Mutating a nanobody against a DUF2203 domain protein

The target was a DUF2203 domain-containing protein from an unclassified member of the Cyanobacteriota: MPAQAPTKKFFSLEEAVALLPFVRATFAEAHKAMLPLRDEVILYKRLQQSREEEALDYDDPDLVAINQILEEKISAYEDLFRLWIGKLTDKGIQVKQFEKGLIDFPYRSADTGEEYLLCWHLKDDGLFYFHGPNEGFAGRKPITLLPE

The starting binder was this nanobody: QVQLVETGGGLVQTGGSLRLSCKASGRTSRINTMGWFRQAPGKERDFVAKIRREDGETTYADSVKGRFTISRDNASNMVYLLMNNLKPEDTAVYYCAASGARGEFDYSELFYNYWGQGTQVTVSS

Predicted structure:
Amino acid sequence: MPAQAPTKKFFSLEEAVALLPFVRATFAEAHKAMLPLRDEVILYKRLQQSREEEALDYDDPDLVAINQILEEKISAYEDLFRLWIGKLTDKGIQVKQFEKGLIDFPYRSADTGEEYLLCWHLKDDGLFYFHGPNEGFAGRKPITLLPE
Amino acid sequence: QVQLVETGGGLVQTGGSLRLSCKASGRTSRINTMGWFRQAPGKERDFVAKIRREDGETTYADSVKGRFTISRDNASNMVYLLMNNLKPEDTAVYYCAASGARGEFDYSELFYNYWGQGTQVTVSS
């Protein structure tokens, strides 16, 4: 099961669709705000890899310094991630992959009580797919098959 | 510094089971999260599972929930991935990864700064 807040909200299809403009705007702003720090993390990961190939042991002073900076930048990135993700999770939306804007809206069939996830990411023009709780993005099906 | 070494990969039939192990060595006191990623041929490296040192909290990708179990032994700095009911789509190189971050939102490999060399898992039809 995806990580859940203490109170789990289920969305109607109509509610989820109505939130898409907010979700798009949130990801657009979050990605812009976080991009510079993301680039720094990527840079320091490359420096770490390069130095690891040259170092004689893991106590190498340059490698230790690089690792410390990388840890600090990853921590800062996580703090910003928490801030932006909170804007979505406070509404009951599950964020599955931040960079692609991959989210799920929990949904429950009124007819059967079965739970599904309404699936969307930034490349989707609308909310057109869903999947079961254990199927993920690769298993998503057209919304026309969603049990009511 | 931290070194991660994976073992336990191999060839297994559909429906079978396999247990991967990852040993962390070096300056492991700064590790707060360990996990597993996998990379199928021609694909990006994808999150599989993670476990937090502080409280043992686990997180799984949707595609493996109910089939895979991550666990750790803090005394030995070992992390395990028990994989049951394996499918051909589970075929990939599996990487152990570690981070000093709390890992609350870490489906992205960007949060992990230490990586193992990978171990191949092949699931035959």
């Amino acid at each position: 099961m995806p990580a859940q807040a203490p109170t789990k909200k289920f969305f109607s299809l109509e509610e989820a669709v109505a939130l898409l403009p907010f979700v798009r705007a949130t990801f657009a702003e979050a990605h812009k705000a976080m991009l510079p720090l993301r680039d720094e993390v990527i840079l320091y990961k490359r420096l770490q890899q390069s130095r690891e190939e040259e170092a004689l042991d893991y106590d190498d002073p340059d490698l230790v310094a690089i690792n410390q900076i990388l840890e600090e930048k990853i921590s800062a990135y996580e703090d910003l991630f928490r801030l932006w993700i909170g804007k979505l999770t406070d509404k009951g939306i599950q964020v599955k992959q931040f960079e692609k804007g991959l989210i799920d809206f929990p949904y429950r069939s009124a007819d059967t009580g079965e739970e599904y996830l309404l699936c969307w990411h930034l490349k989707d023009d609308g909310l057109f797919y869903f999947h079961g709780p254990n199927e993920g993005f690769a298993g998503r099906k057209p919304i026309t098959l969603l049990p009511e | 510094q931290v070194q991660l070494v994976e073992t336990g990969g191999g060839l297994v039939q559909t429906g079978g089971s396999l247990r991967l192990s990852c040993k962390a060595s070096g300056r492991t006191s700064r590790i707060n999260t360990m996990g597993w990623f996998r990379q199928a041929p021609g694909k990006e490296r994808d999150f599989v599972a993670k476990i937090r040192r502080e409280d043992g909290e686990t997180t799984y990708a949707d595609s493996v929930k109910g089939r895979f179990t991550i666990s750790r032994d803090n005394a030995s700095n070992m992390v395990y991935l028990l994989m049951n009911n394996l499918k051909p789509e589970d075929t990939a190189v599996y990487y152990c990864a570690a981070s000093g971050a709390r890992g609350e939102f870490d489906y992205s490999e960007l949060f992990y700064n230490y990586w193992g060399q990978g171990t191949q898992v092949t699931v035959s039809s």

The site was mostly helical, with hydrophobic target residues (V41, I42, I74, Y77, F81, I85) lying among charged ones (K45, E71, E78, R82). The nanobody met it mainly through CDR3. Numbering runs sequentially along each chain, with no antibody scheme. Nothing was measured: the structures were predicted, and each effect on binding is a computational judgment of the modelled interface. Each variant was built on the best design so far, called the parent.

1. Computationally, the binder carrying A101S/E104L in CDR3 bound comparably to the parent. Serine rested against target E78, which alanine had only grazed. Leucine gave up the glutamate's salt bridge to target R82 and its backbone hydrogen bond with target E78. Either both changes mattered little or they offset each other. The parent was kept.

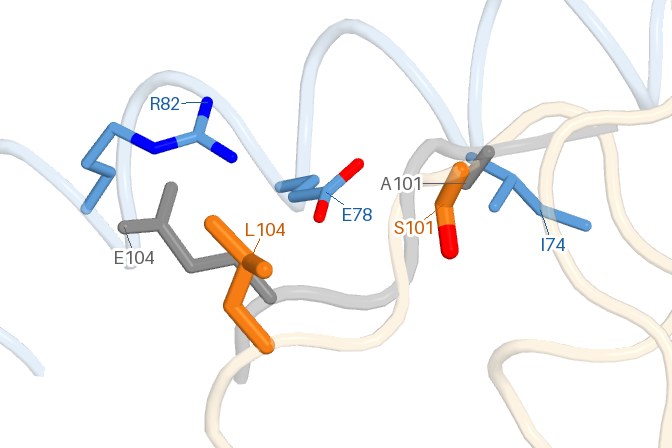
A101S/E104L beside target I74, E78 and R82, with old side chains gray, new ones orange and target residues blue. Dashes in these pictures mark polar contacts in a single prediction; the text follows the consensus of the predictions, so the two can differ.

2. For binding to the target, A101R/N113G in CDR3 was predicted to be beneficial, and it became the parent. Arginine formed salt bridges with target E78 and D79 and a hydrogen bond to S75, despite approaching the like charge of R82. Glycine kept the backbone hydrogen bond to target Q48 but lost the asparagine's packing on L70 and I74. A positive charge reaching an acidic patch seemed the likelier source of the gain.

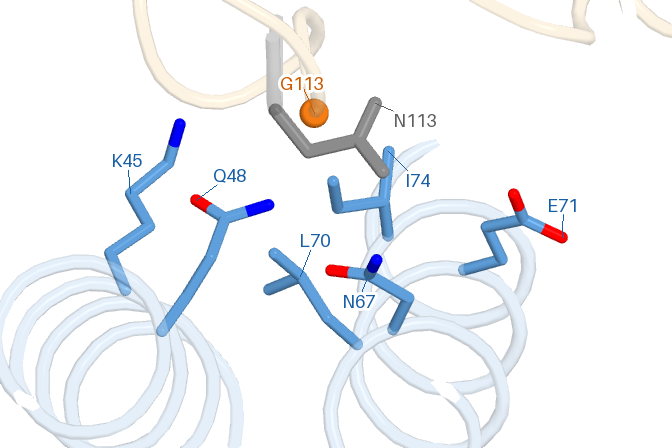
N113G with target K45, Q48, N67, L70, E71 and I74.

3. Benchmarked against the parent, the L110I/G113N variant ranked higher for predicted binding and was carried forward. The restored asparagine again packed on target L70 and I74. Isoleucine kept the leucine's contacts with target R38 and Y77, exchanged I42 for V41, and added a backbone hydrogen bond to K45. Either mutation could have helped.

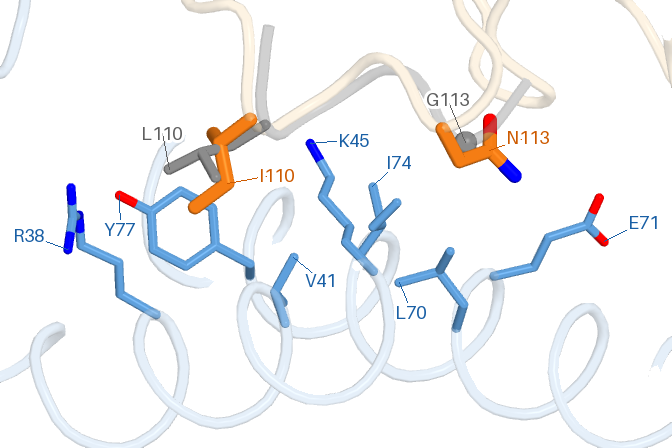
L110I/G113N with target R38, V41, K45, L70, E71, I74 and Y77.

4. Computationally, the binder carrying R30Y/Y107W/Y112R bound far less favorably than the parent and was dropped. No reliable complex emerged. In the parent, R30 in CDR1 had formed a salt bridge with target E71, while in CDR3, Y107 lay against target K96 and Y112 made a backbone hydrogen bond with target K45. Arginine near that lysine might have been repelled, but the mutations could not be separated.

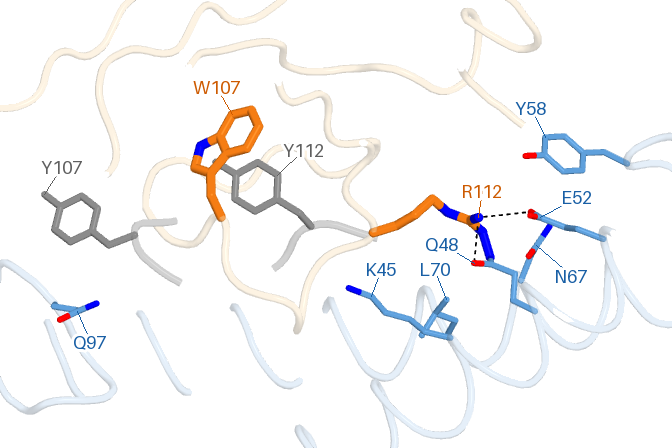
Y112R and Y107W with target K45, Q48, E52, Y58, N67, L70 and Q97.

5. For binding to the target, R30Y/Y112D was predicted to be severely harmful, again leaving no trustworthy model, and the parent stood. With either charge at 112 faring badly, repulsion alone was a poor explanation. Both variants had removed the aromatic ring at 112 and put tyrosine in place of the arginine paired with target E71, and either change could have been responsible.

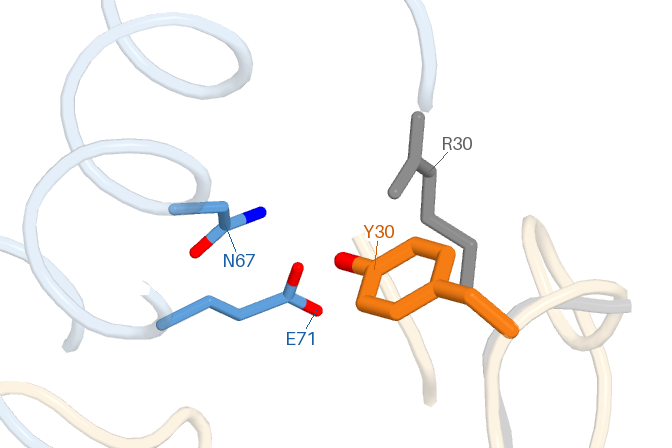
R30Y near target N67 and E71, with the variant laid onto the parent's pose.

6. Benchmarked against the parent, the F105Y/I110W variant ranked lower for predicted binding and was set aside. Tyrosine kept the phenylalanine's contact with target F81 but left R82 and I85 for M1. Tryptophan added contact with target I42 and a hydrogen bond to E99, yet neighboring binder F111 came off target Y77. The bulky indole may have displaced the loop.

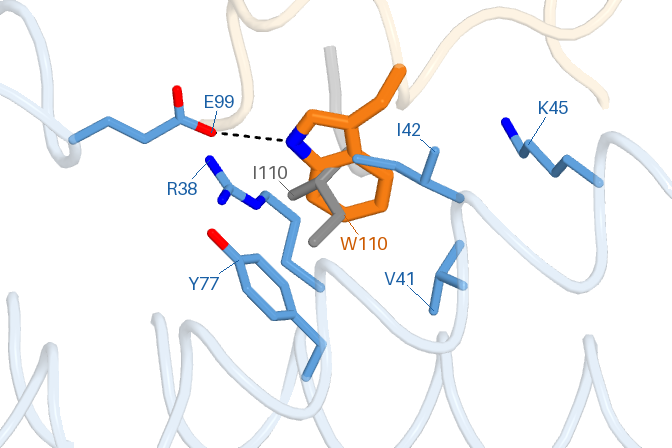
I110W with target R38, V41, I42, K45, Y77 and E99.

7. Computationally, the binder carrying R101Y/F111V bound much less favorably than the parent, which was retained. Tyrosine lay along the target helix and hydrogen-bonded to the backbone of E71, but could not replace the arginine's salt bridge to E78. Valine reached only target I74, whereas phenylalanine had covered Y77, E78 and F81. Both the lost charge and the lost ring were plausible costs.

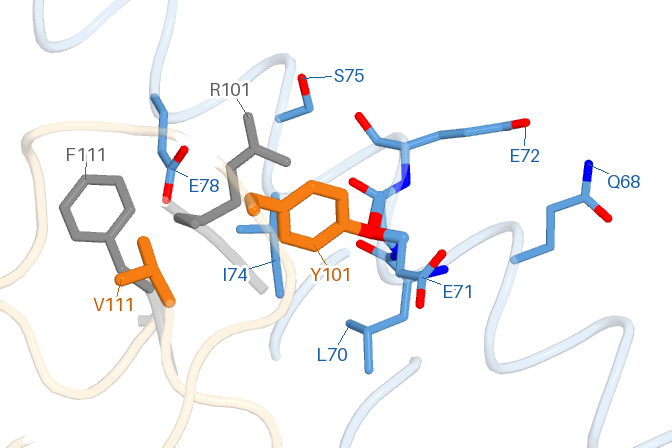
R101Y/F111V with target Q68, L70, E71, E72, I74, S75 and E78.

8. For binding to the target, F105A/N113D was predicted to be harmful and was not kept. Alanine touched target F81 but fell short of R82 and I85. Aspartate lost the asparagine's contacts with target Q48, L70 and I74, merely brushing K45. Each mutation thinned the packing, which probably explained the decline.

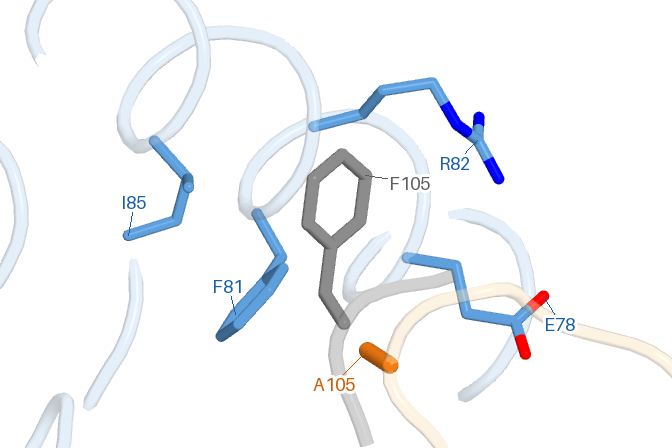
F105A with target E78, F81, R82 and I85.

9. Benchmarked against the parent, the D55S/G103S variant ranked higher for predicted binding and replaced it. Position 55 in CDR2 had no lasting target contact before or after. In CDR3, S103 supplied a hydrogen bond to target E78 that glycine had not maintained, making it the more obvious contributor, though it was not tested alone. Binder R30 lost its salt bridge to target E71, so that pairing was apparently dispensable.

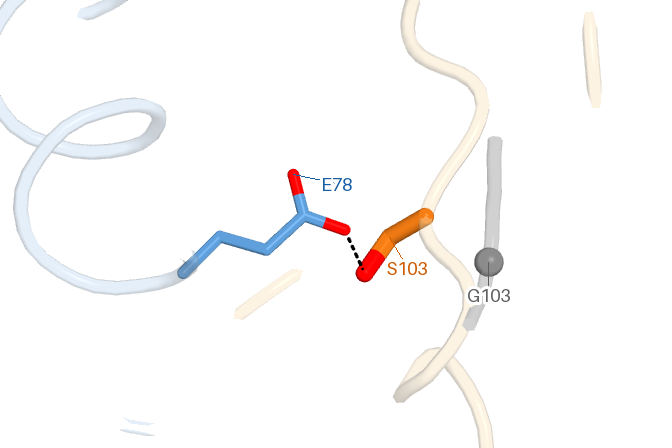
G103S beside target E78.

10. Computationally, the binder carrying E104L/F111Y bound unfavorably compared with the parent and was discarded. Leucine lost the glutamate's links to target E78 and R82. Tyrosine kept target I74, Y77 and E78 but lost F81, and the binder shifted position. Since E104L had been tolerated in variant 1, suspicion fell on the added hydroxyl at 111, although the parent had changed in between.

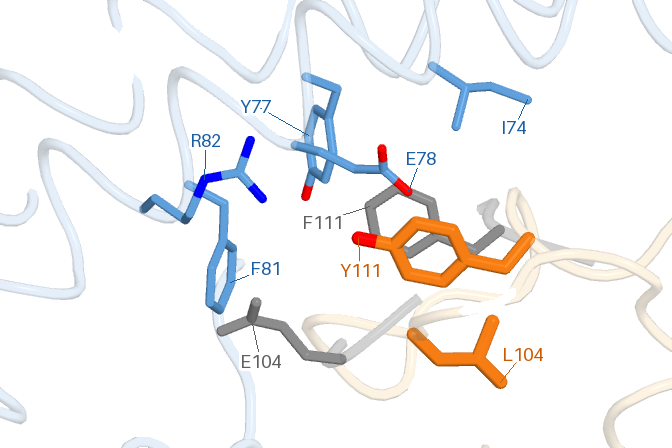
F111Y/E104L with target I74, Y77, E78, F81 and R82.

11. For binding to the target, G100L/I110N was predicted to be very damaging, and the parent stayed. No convincing complex could be modelled. G100 in CDR3 had made no stable target contact, whereas I110 had packed on target V41 and Y77. A polar amide would suit that hydrophobic patch poorly, though leucine might also have constrained the loop.

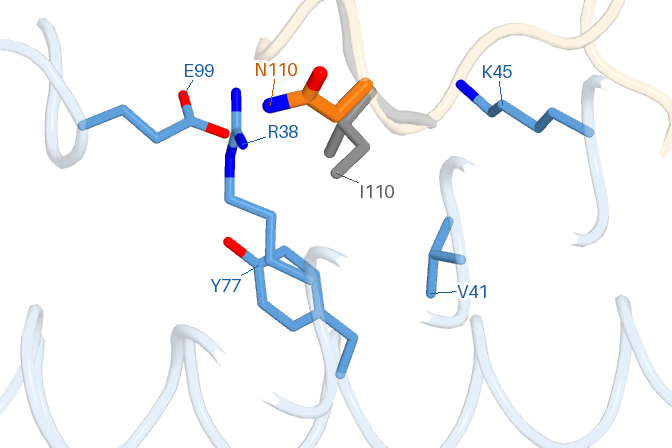
I110N near target R38, V41, K45, Y77 and E99, with the variant superposed on the parent's pose.

12. Benchmarked against the parent, the R27H/F111N variant ranked far lower for predicted binding and was abandoned. Histidine in CDR1 lay on target Y58, as arginine had. Asparagine at 111, however, held none of the phenylalanine's contacts with target I74, Y77, E78 and F81. Uncovering that largely nonpolar surface was the likelier cause.

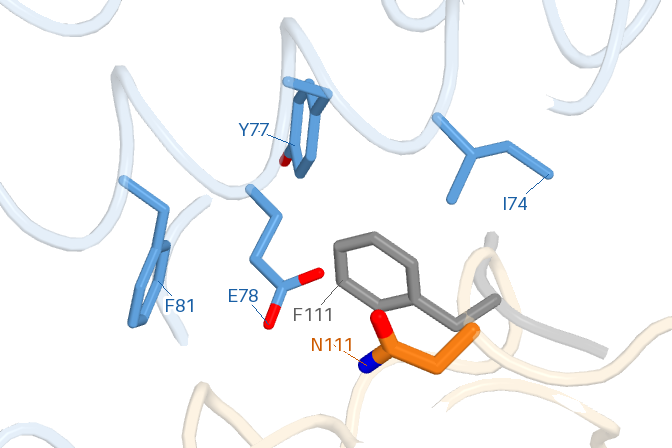
F111N with target I74, Y77, E78 and F81.

13. Computationally, the binder carrying S108R/I110V in CDR3 bound far less favorably than the parent and went no further. Arginine stayed on target F81, turned the serine's hydrogen bond with E99 into a salt bridge, and hydrogen-bonded to Y77. Valine preserved the isoleucine's contacts. The binder shifted, however, and its Q1 left target E52 and Y58. The local contacts did not explain so large a drop.

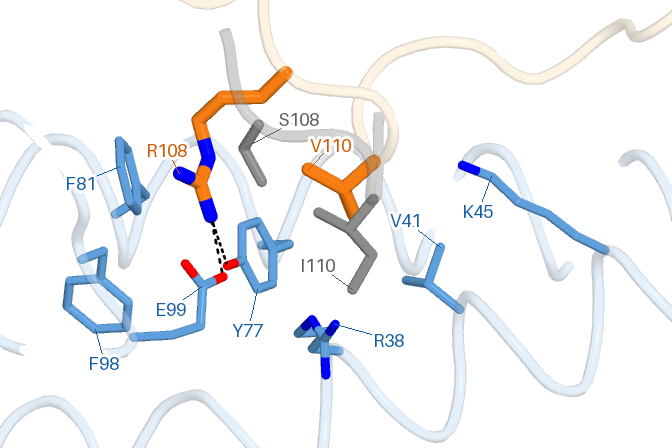
I110V/S108R with target R38, V41, K45, Y77, F81, F98 and E99.

14. For binding to the target, S99A/G100L/F105Y in CDR3 was predicted to be beneficial, and it became the parent. Positions 99 and 100 stayed clear of the target, and tyrosine packed on target E78, F81, R82 and I85 just as phenylalanine had. The contacts did not account for the gain; an effect on loop shape was possible. With G100L and F105Y both accommodated here, I110N and I110W looked the likelier liabilities in variants 11 and 6.

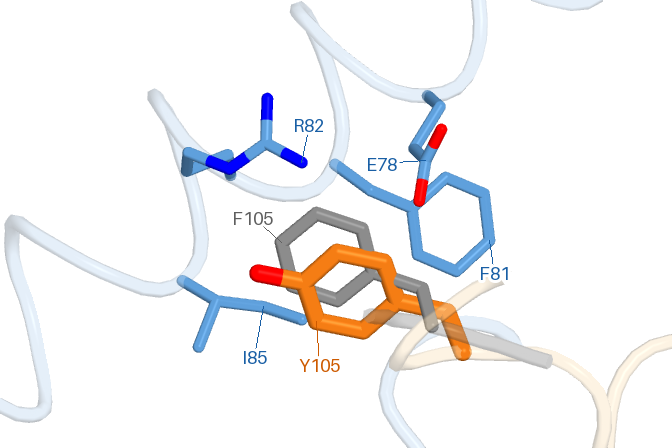
F105Y with target E78, F81, R82 and I85.

15. Benchmarked against the parent, the T33V/M34I variant ranked about equally for predicted binding, so the parent remained. Neither CDR1 position engaged the target steadily before or after, consistent with the lack of effect.

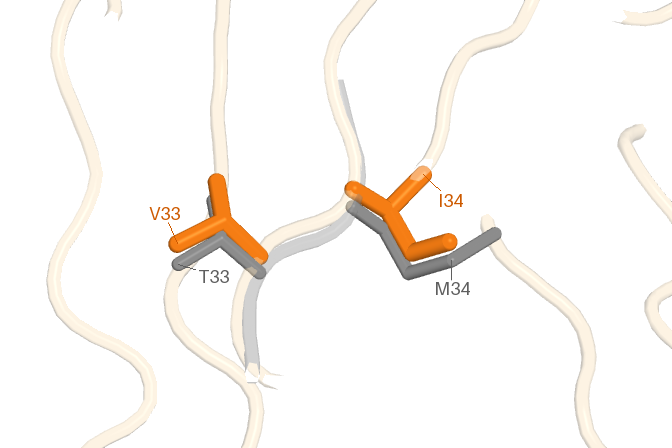
T33V/M34I, with no target residue close enough to be drawn.

16. Computationally, the binder carrying R101K/S108N bound favorably compared with the parent and was adopted. R101 had by then switched its salt bridge to target E71, and lysine preserved it. Asparagine, like serine, packed on target F81 and hydrogen-bonded to E99. Both swaps conserved the chemistry, and the contacts left the improvement unexplained.

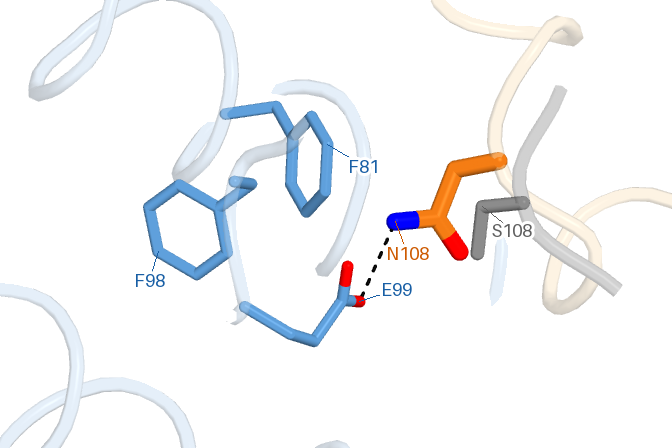
S108N with target F81, F98 and E99.

Variant 16 was the best design, with a confidently modelled interface and far better predicted binding than the start. It carried D55S/S99A/G100L/A101K/G103S/F105Y/S108N/L110I: QVQLVETGGGLVQTGGSLRLSCKASGRTSRINTMGWFRQAPGKERDFVAKIRRESGETTYADSVKGRFTISRDNASNMVYLLMNNLKPEDTAVYYCAAALKRSEYDYNEIFYNYWGQGTQVTVSS

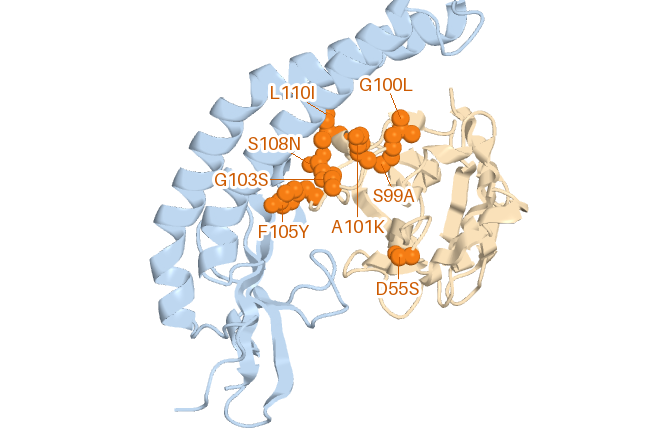
The final complex, with the target pale blue, the binder pale orange and side chains that differ from the start as orange spheres.

The predictions favored a CDR3 that covered the target's hydrophobic helical surface: phenylalanine at binder 111 against target I74, Y77 and F81, isoleucine at 110 against V41 and Y77, and an aromatic ring at 105 over F81 and I85. Around that core, they favored a positive charge at binder 101 for target E71 or E78, serine at 103 for E78, and a small, neutral hydrogen-bonding residue at 108 for E99. The best design also kept binder E104 paired with target R82, and Y112 making its backbone hydrogen bond with target K45.

These preferences were inferred from combined mutations. On that evidence, the predictions argued against replacing binder F111, even with tyrosine, against tryptophan or asparagine at 110, and against alanine at 105. Arginine at 108, valine at 110, aspartate at 113, tyrosine at 30 or 101, and charges at 112 also appeared only in variants predicted to bind worse.